Researcher: The target is fibroblast growth factor receptor 1-A-like from Centruroides: MQLKYLIRWTTLTTLFVLVASSNDVPKVEPFNFQRRVPIGEKTIATCLVVSSNGPLTFKWLKDGETMTENTNIRIKQEKDYSFMVIEHAVTDDQGNYTCVVTNNFGSDSYTAQLLVEGLV

The starting nanobody is: QVQLQESGGGLVQPGGSLRLSCIASGRTSRILSIGWFRQVPGKERTFVSGIFLPIDDTYYVNSVKGRFTISRDRAKNTVYLQMNSLKPEDTAVYYCAAGHGFNSWRYWGQGTQVTVSS

Folding the sequences together gives this model.
């Protein structure tokens, strides 16, 4: 009897705490790569946030794995967007690239496919 | 709302040069790319060259590499396309375009004719 009331009170309290405005969560503008990128060509993807509240953190994934910069890949973050540049595309660059954007209220993400064309 | 105004088109002999200009005005704060497309009658517009404004990175289609150079003047809000060693196949209407990146070209100029013939 008392346990049922305690669970209900806890549940109601949890519901009040979990109410967040959807306008506070970041919203990523859809992006895509150039349609088939030839081997050796430069390509860029831009992750732009349409609306958000407070500071933003950007993260890039390739096929679910966190990306890091190297001599061929540049990743930069600005206040409300991030971009990644592949200087010379190779076949191993083909795959799914995800931009994840996070603020204090939540996250949003978008995934674009990069196809690399071998000129064959 | 962004407005783009092209200029610099004209008639030139093969091997000649032209410089196209594109002036951007209006609400340009969200514009991350400016570039050039061209169109031959009866065909779709095709990408020629573009510049990613935050880092001044430049991009070219293979057929114009080494002949065309894109640049910008930050003070004049103007992007240039220097076209050298022009060929008859470069004949087209050239359009300036602007957008949020190279996959999101939202704004277009009215076009300027480039004609390369003897």
């Amino acid at each position: 009897m008392q346990l049922k009331y305690l669970i209900r009170w806890t549940t109601l309290t949890t519901l009040f705490v979990l109410v967040a405005s959807s306008n506070d969560v970041p919203k990523v503008e859809p992006f895509n790569f150039q349609r088939r990128v030839p081997i050796g060509e430069k390509t860029i993807a831009t992750c732009l946030v349409v609306s958000s509240n407070g500071p933003l953190t950007f993260k890039w994934l390739k096929d679910g794995e966190t990306m890091t910069e190297n001599t061929n890949i540049r990743i930069k973050q600005e206040k409300d967007y991030s971009f990644m540049v592949i200087e010379h595309a190779v076949t191993d660059d083909q795959g799914n690239y995800t931009c994840v954007v996070t603020n204090n209220f939540g996250s949003d993400s978008y995934t674009a496919q990069l196809l690399v064309e071998g000129l064959v | 709302q962004v407005q783009l105004q092209e200029s610099g088109g004209g008639l030139v002999q093969p091997g000649g040069s032209l410089r196209l200009s594109c002036i951007a005005s209006g609400r340009t704060s969200r514009i991350l790319s400016i570039g050039w497309f061209r169109q031959v009658p009866g065909k779709e517009r095709t990408f020629v060259s573009g510049i990613f404004l935050p880092i001044d990175d430049t991009y070219y289609v293979n057929s114009v590499k080494g002949r065309f150079t894109i640049s910008r003047d930050r003070a004049k809000n103007t992007v240039y396309l220097q076209m050298n060693s022009l060929k008859p196949e470069d004949t087209a209407v050239y359009y300036c375009a602007a957008g949020h990146g190279f996959n999101s070209w939202r704004y277009w100029g009215q076009g300027t004719q480039v004609t390369v013939s003897s």

Modeller: All structures and outcomes here come from prediction, not from measurement.

Researcher: Numbering each chain sequentially, the first step changes the binder's F to R at position 52 in CDR2 and R to N at position 106 in CDR3. What happens?

Modeller: It ranks far worse than the starting design, which stays the parent. In that parent, F52 rests against target I44 and F83, and R106 forms a salt bridge with target E29. The variant has no reliable placement. Putting a charge on a hydrophobic patch and removing a charge pair could both contribute.

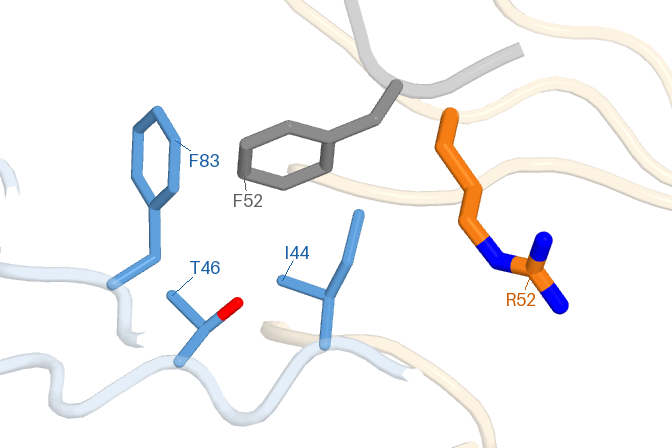
F to R at position 52 near target I44, T46 and F83, with the old side chain gray, the new one orange and target residues blue. In every panel, a dashed line is a polar contact in that particular model; a bond that most other predictions lack is treated as absent in the text.

Researcher: What about T to K at position 58 in CDR2, with G to F at position 101 in CDR3?

Modeller: That is predicted to impair binding. T58 grazes target K42, whereas K58 makes no lasting contact. G101 only brushes target T46, while F101 lies against E29, F31 and T46. Elsewhere, binder P54 gains target F83, but binder Y59 leaves I44, and the salt bridges from binder D57 and K65 to target R74 and E41 disappear. These mixed effects leave the cause unclear.

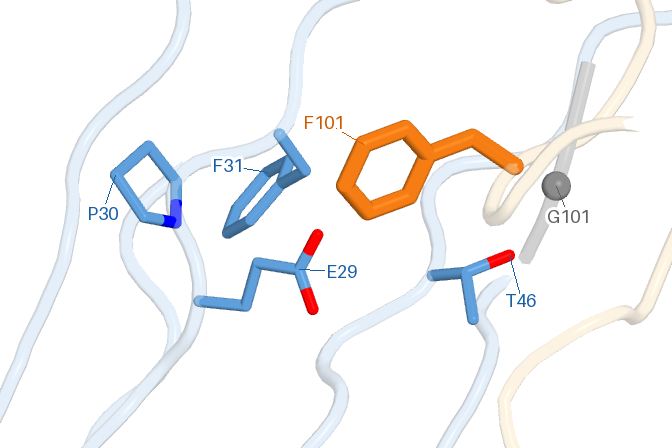
G to F at position 101, beside target E29, P30, F31 and T46.

Researcher: And F to D at position 52, with F to M at position 102 in CDR3?

Modeller: The pair underperforms badly in silico. Both parent rings touch target I44, and without them the binder cannot be placed with confidence. Aspartate is costly to bury, so it probably suits this greasy surface poorly.

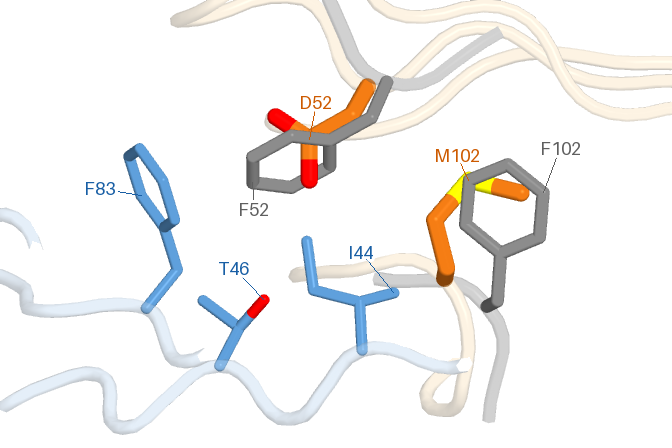
F to D at position 52 and F to M at position 102, with target I44, T46 and F83.

Researcher: In CDR1, how do R to D at position 30 and L to N at position 32 fare?

Modeller: They are expected to reduce affinity greatly. The parent's R30 hydrogen-bonds to the backbone of target V49 and pairs with D80, while its L32 leans on target Y81. No dependable pose emerges. Plausibly, the new aspartate repels D80 and asparagine is too polar for the tyrosine ring.

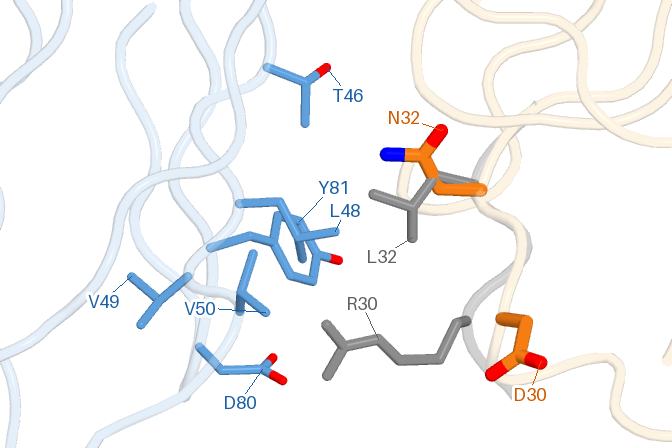
R to D at position 30 and L to N at position 32, overlaid on the parent's pose near target V49, D80 and Y81.

Researcher: What comes of R to F at position 30 and F to Y at position 102?

Modeller: This ranks better, and both changes carry into the new parent. F30 trades arginine's polar bonds for packing against target L48, V50 and D80. Y102 keeps the contact with target I44 and adds a backbone hydrogen bond to T46. Either the hydrophobic cover or that bond could explain the gain.

The pose also shifts, bringing binder P54 against target F83 and binder D57 against K42. The contacts that binder D57, Y59 and K65 lose in the second step go here too, so they appear dispensable.

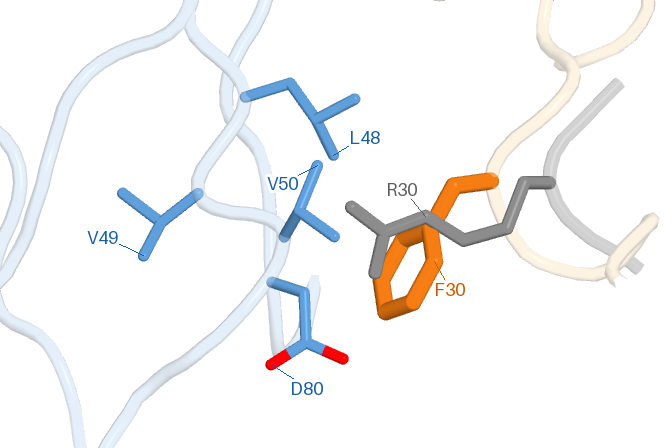
R to F at position 30, among target L48, V49, V50 and D80.

Researcher: How about P to I at position 54 in CDR2, with Y to M at position 102?

Modeller: It is far inferior by the score. In the parent, P54 sits against target Y81 and F83, and Y102 engages I44 and T46. The variant's placement is uncertain. Proline may hold its loop in shape, and flexible methionine may be a poor substitute for a ring.

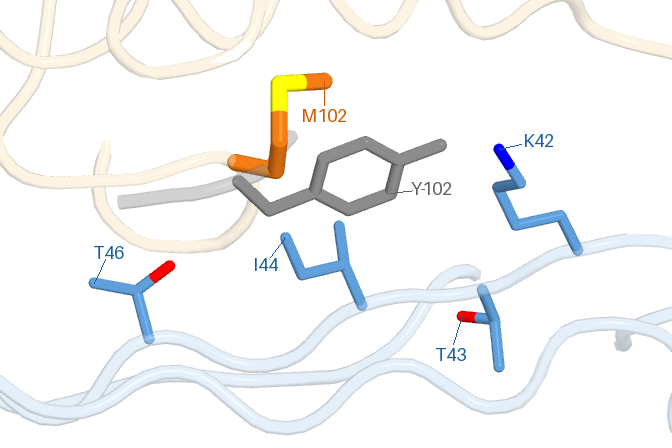
Y to M at position 102, near target K42, T43, I44 and T46.

Researcher: And F to I at position 52, with P to Q at position 54?

Modeller: Binding is predicted to suffer severely. The original residues together cover target I44, Y81 and F83, and their replacements yield no trustworthy pose. A smaller hydrophobe and a polar amide probably cover that patch less well.

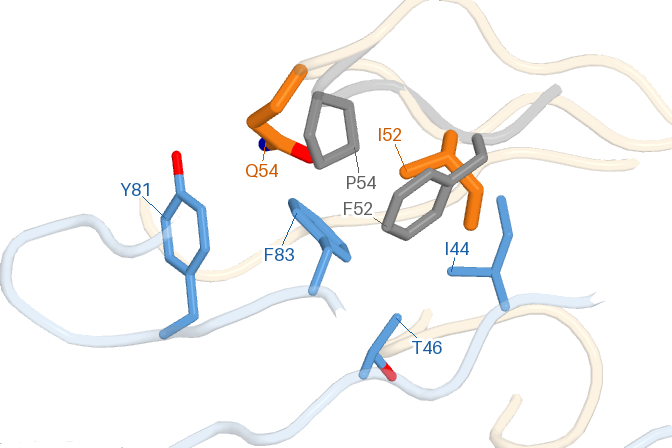
F to I at position 52 and P to Q at position 54, with target I44, Y81 and F83.

Researcher: Suppose F to I at position 52 comes with G to K at position 101 instead?

Modeller: That also ranks far below the parent, with no settled binding mode. The ring facing target I44 and F83 is gone, and a long charged chain replaces a glycine that just reaches target T46. Either could be responsible.

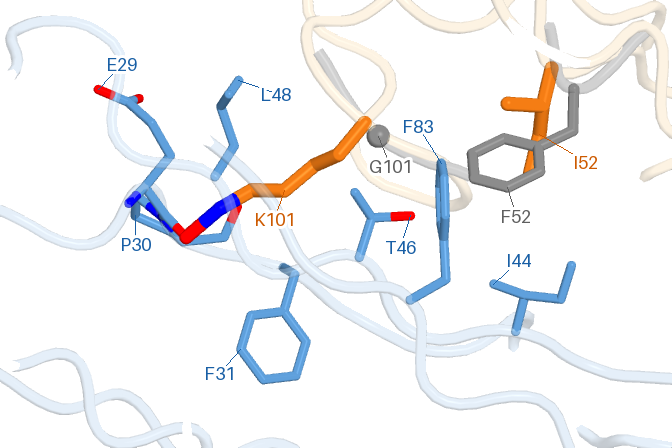
F to I at position 52 and G to K at position 101, with target E29, I44, T46 and F83.

Researcher: What about F to I at position 30, and I to V at position 55 in CDR2?

Modeller: The variant underperforms the parent in silico. V55 still meets target F83, but I30 keeps only V50, losing L48 and D80. Binder L32 gains target T46, while Y102 loses its hydrogen bond there. The reduced reach at position 30 is a likely cause, though it is not isolated.

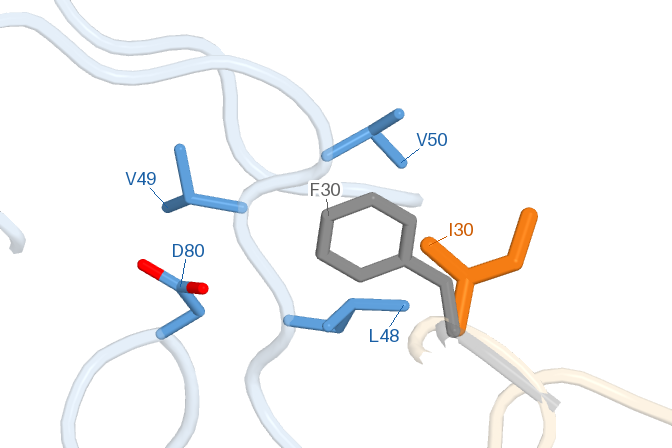
F to I at position 30, beside target L48, V50 and D80.

Researcher: How do L to Y at position 32 and P to W at position 54 do?

Modeller: A large drop in affinity is expected. Both parent residues nestle against target Y81, and the variant has no credible pose. The larger rings may not fit where compact side chains do.

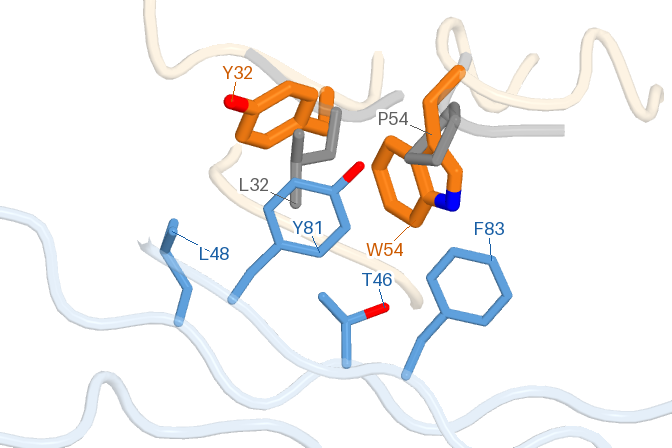
L to Y at position 32 and P to W at position 54, near target T46, L48, Y81 and F83.

Researcher: And R to I at position 27 in CDR1, with I to R at position 55?

Modeller: It ranks much worse, and its placement is unresolved. The parent's R27 only skims target V50, whereas I55 presses on F83. That makes a charge at position 55 the likelier problem, although the changes are not separated.

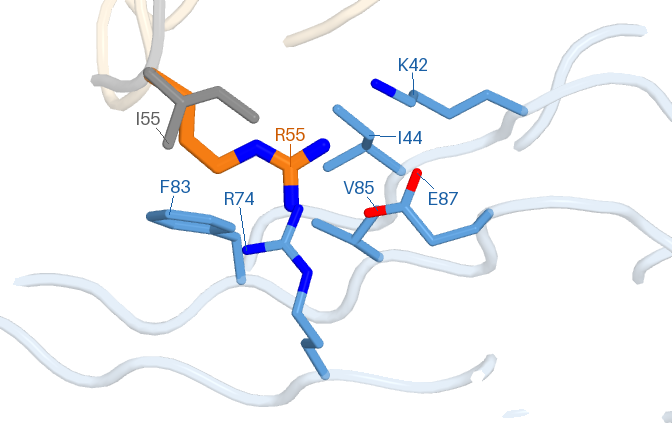
I to R at position 55, overlaid on the parent's pose near target I44, R74, F83 and V85.

Researcher: What follows from F to D at position 30 and F to Q at position 52?

Modeller: They are predicted to impair binding sharply, and no convincing complex results. The parent's rings cover separate target patches, around L48 and V50 and around I44 and F83. Polar replacements presumably weaken both, and aspartate may also repel target D80.

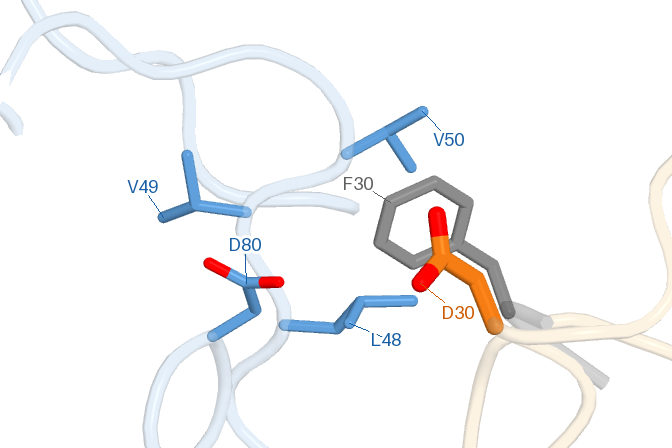
F to D at position 30, overlaid on the parent's pose beside target L48, V50 and D80.

Researcher: What about R to L at position 27, with F to I at position 52?

Modeller: By the score it is far inferior, and the pose is unreliable. R27 has little contact with target V50 to lose, so suspicion falls on removing the ring from target I44 and F83. Isoleucine at position 52 has now fared badly with three different partners.

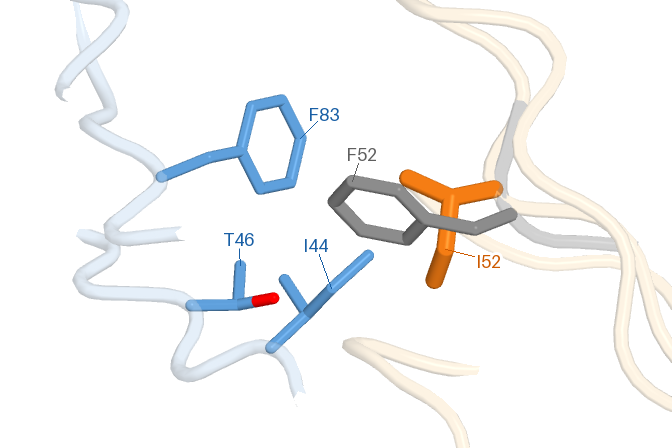
F to I at position 52, with target I44, T46 and F83.

Researcher: And R to L at position 27, with Y to W at position 102?

Modeller: This ranks worse than the parent. L27 has no stable contact, and W102 only grazes target I44 and T46, without the hydrogen bond, although binder Y59 gains target K42 and I44. Tryptophan may be too bulky to seat well. Since L27 appears here with a milder loss, the previous step's large drop probably owes much to position 52.

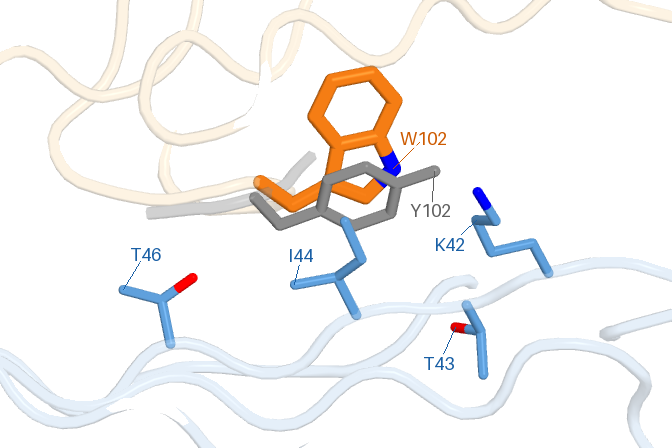
Y to W at position 102, near target K42, T43, I44 and T46.

Researcher: How about S to R at position 29 in CDR1, with H to Y at position 100 in CDR3?

Modeller: The pair is expected to enhance affinity, and this becomes the parent. S29 has no consistent partner, but R29 forms a salt bridge with target D80, which had lost its charge partner at binder position 30. H100 hydrogen-bonds to target E29 and touches L48, while Y100 lies against both without that bond. The charge pair, the larger ring or both may help.

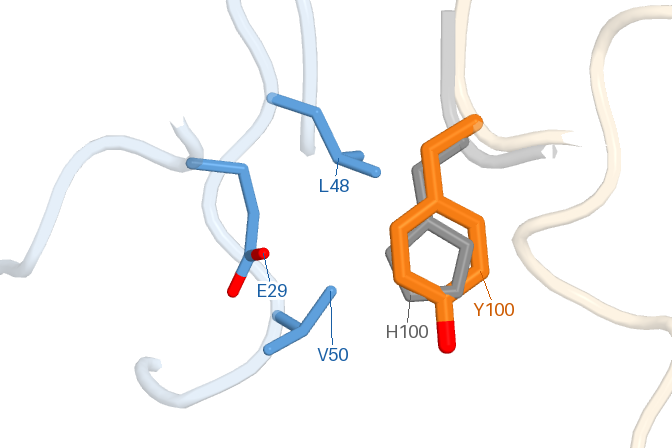
H to Y at position 100, beside target E29, L48 and V50.

Researcher: What happens with F to L at position 52 and Y to M at position 100?

Modeller: It heavily underperforms the new parent in silico, with no well-defined pose. F52's contacts with target I44 and F83, and Y100's with E29 and L48, may depend on broad, flat rings that leucine and methionine cannot mimic.

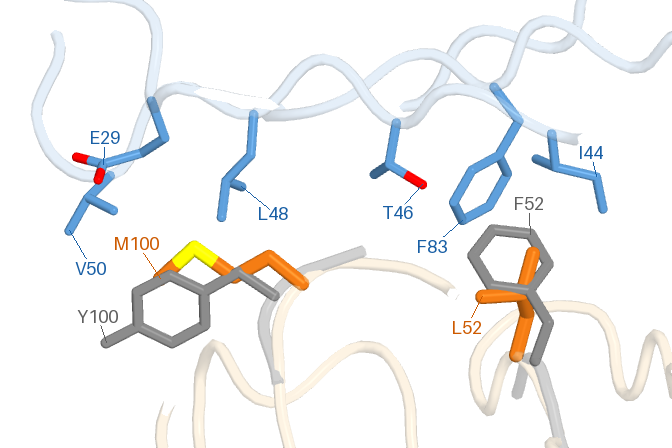
F to L at position 52 and Y to M at position 100, with target E29, I44, L48 and F83.

Researcher: Which design is best overall?

Modeller: The one carrying R29, F30, Y100 and Y102. It ranks far better than the start, and its interface is confidently predicted: QVQLQESGGGLVQPGGSLRLSCIASGRTRFILSIGWFRQVPGKERTFVSGIFLPIDDTYYVNSVKGRFTISRDRAKNTVYLQMNSLKPEDTAVYYCAAGYGYNSWRYWGQGTQVTVSS

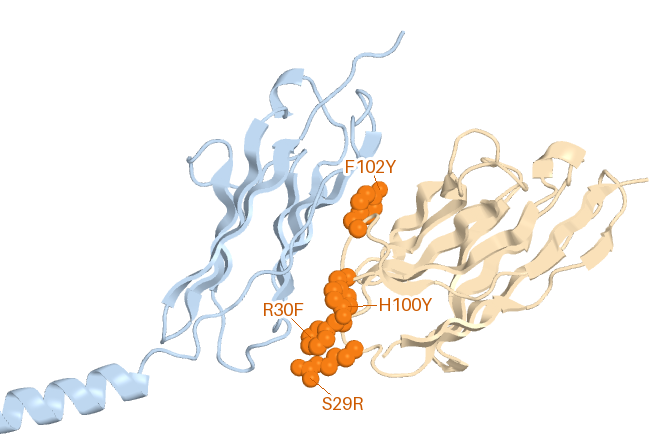
The whole final complex, with the target pale blue, the binder pale orange and side chains that differ from the start as orange spheres.

Researcher: So what does this target want from a binder?

Modeller: The predictions favor close-fitting hydrophobic cover over the target's strand residues I44, L48, Y81 and F83. Phenylalanine at binder position 52 has the strongest support, since every variant replacing it ranks far worse, though always alongside another change. They also favor phenylalanine at 30 and tyrosines at 100 and 102, with compact L32, P54 and I55 against the target's aromatic rings. Around that core, binder R29, D57 and R106 pair with the opposite charges of target D80, K42 and E29.

They disfavor charged or polar replacements in the core, an acid near target D80, and exchanging the rings for aliphatic chains. Extra bulk is no general remedy, as designs with larger rings at 32, 54 or 101, or tryptophan at 102, all rank lower.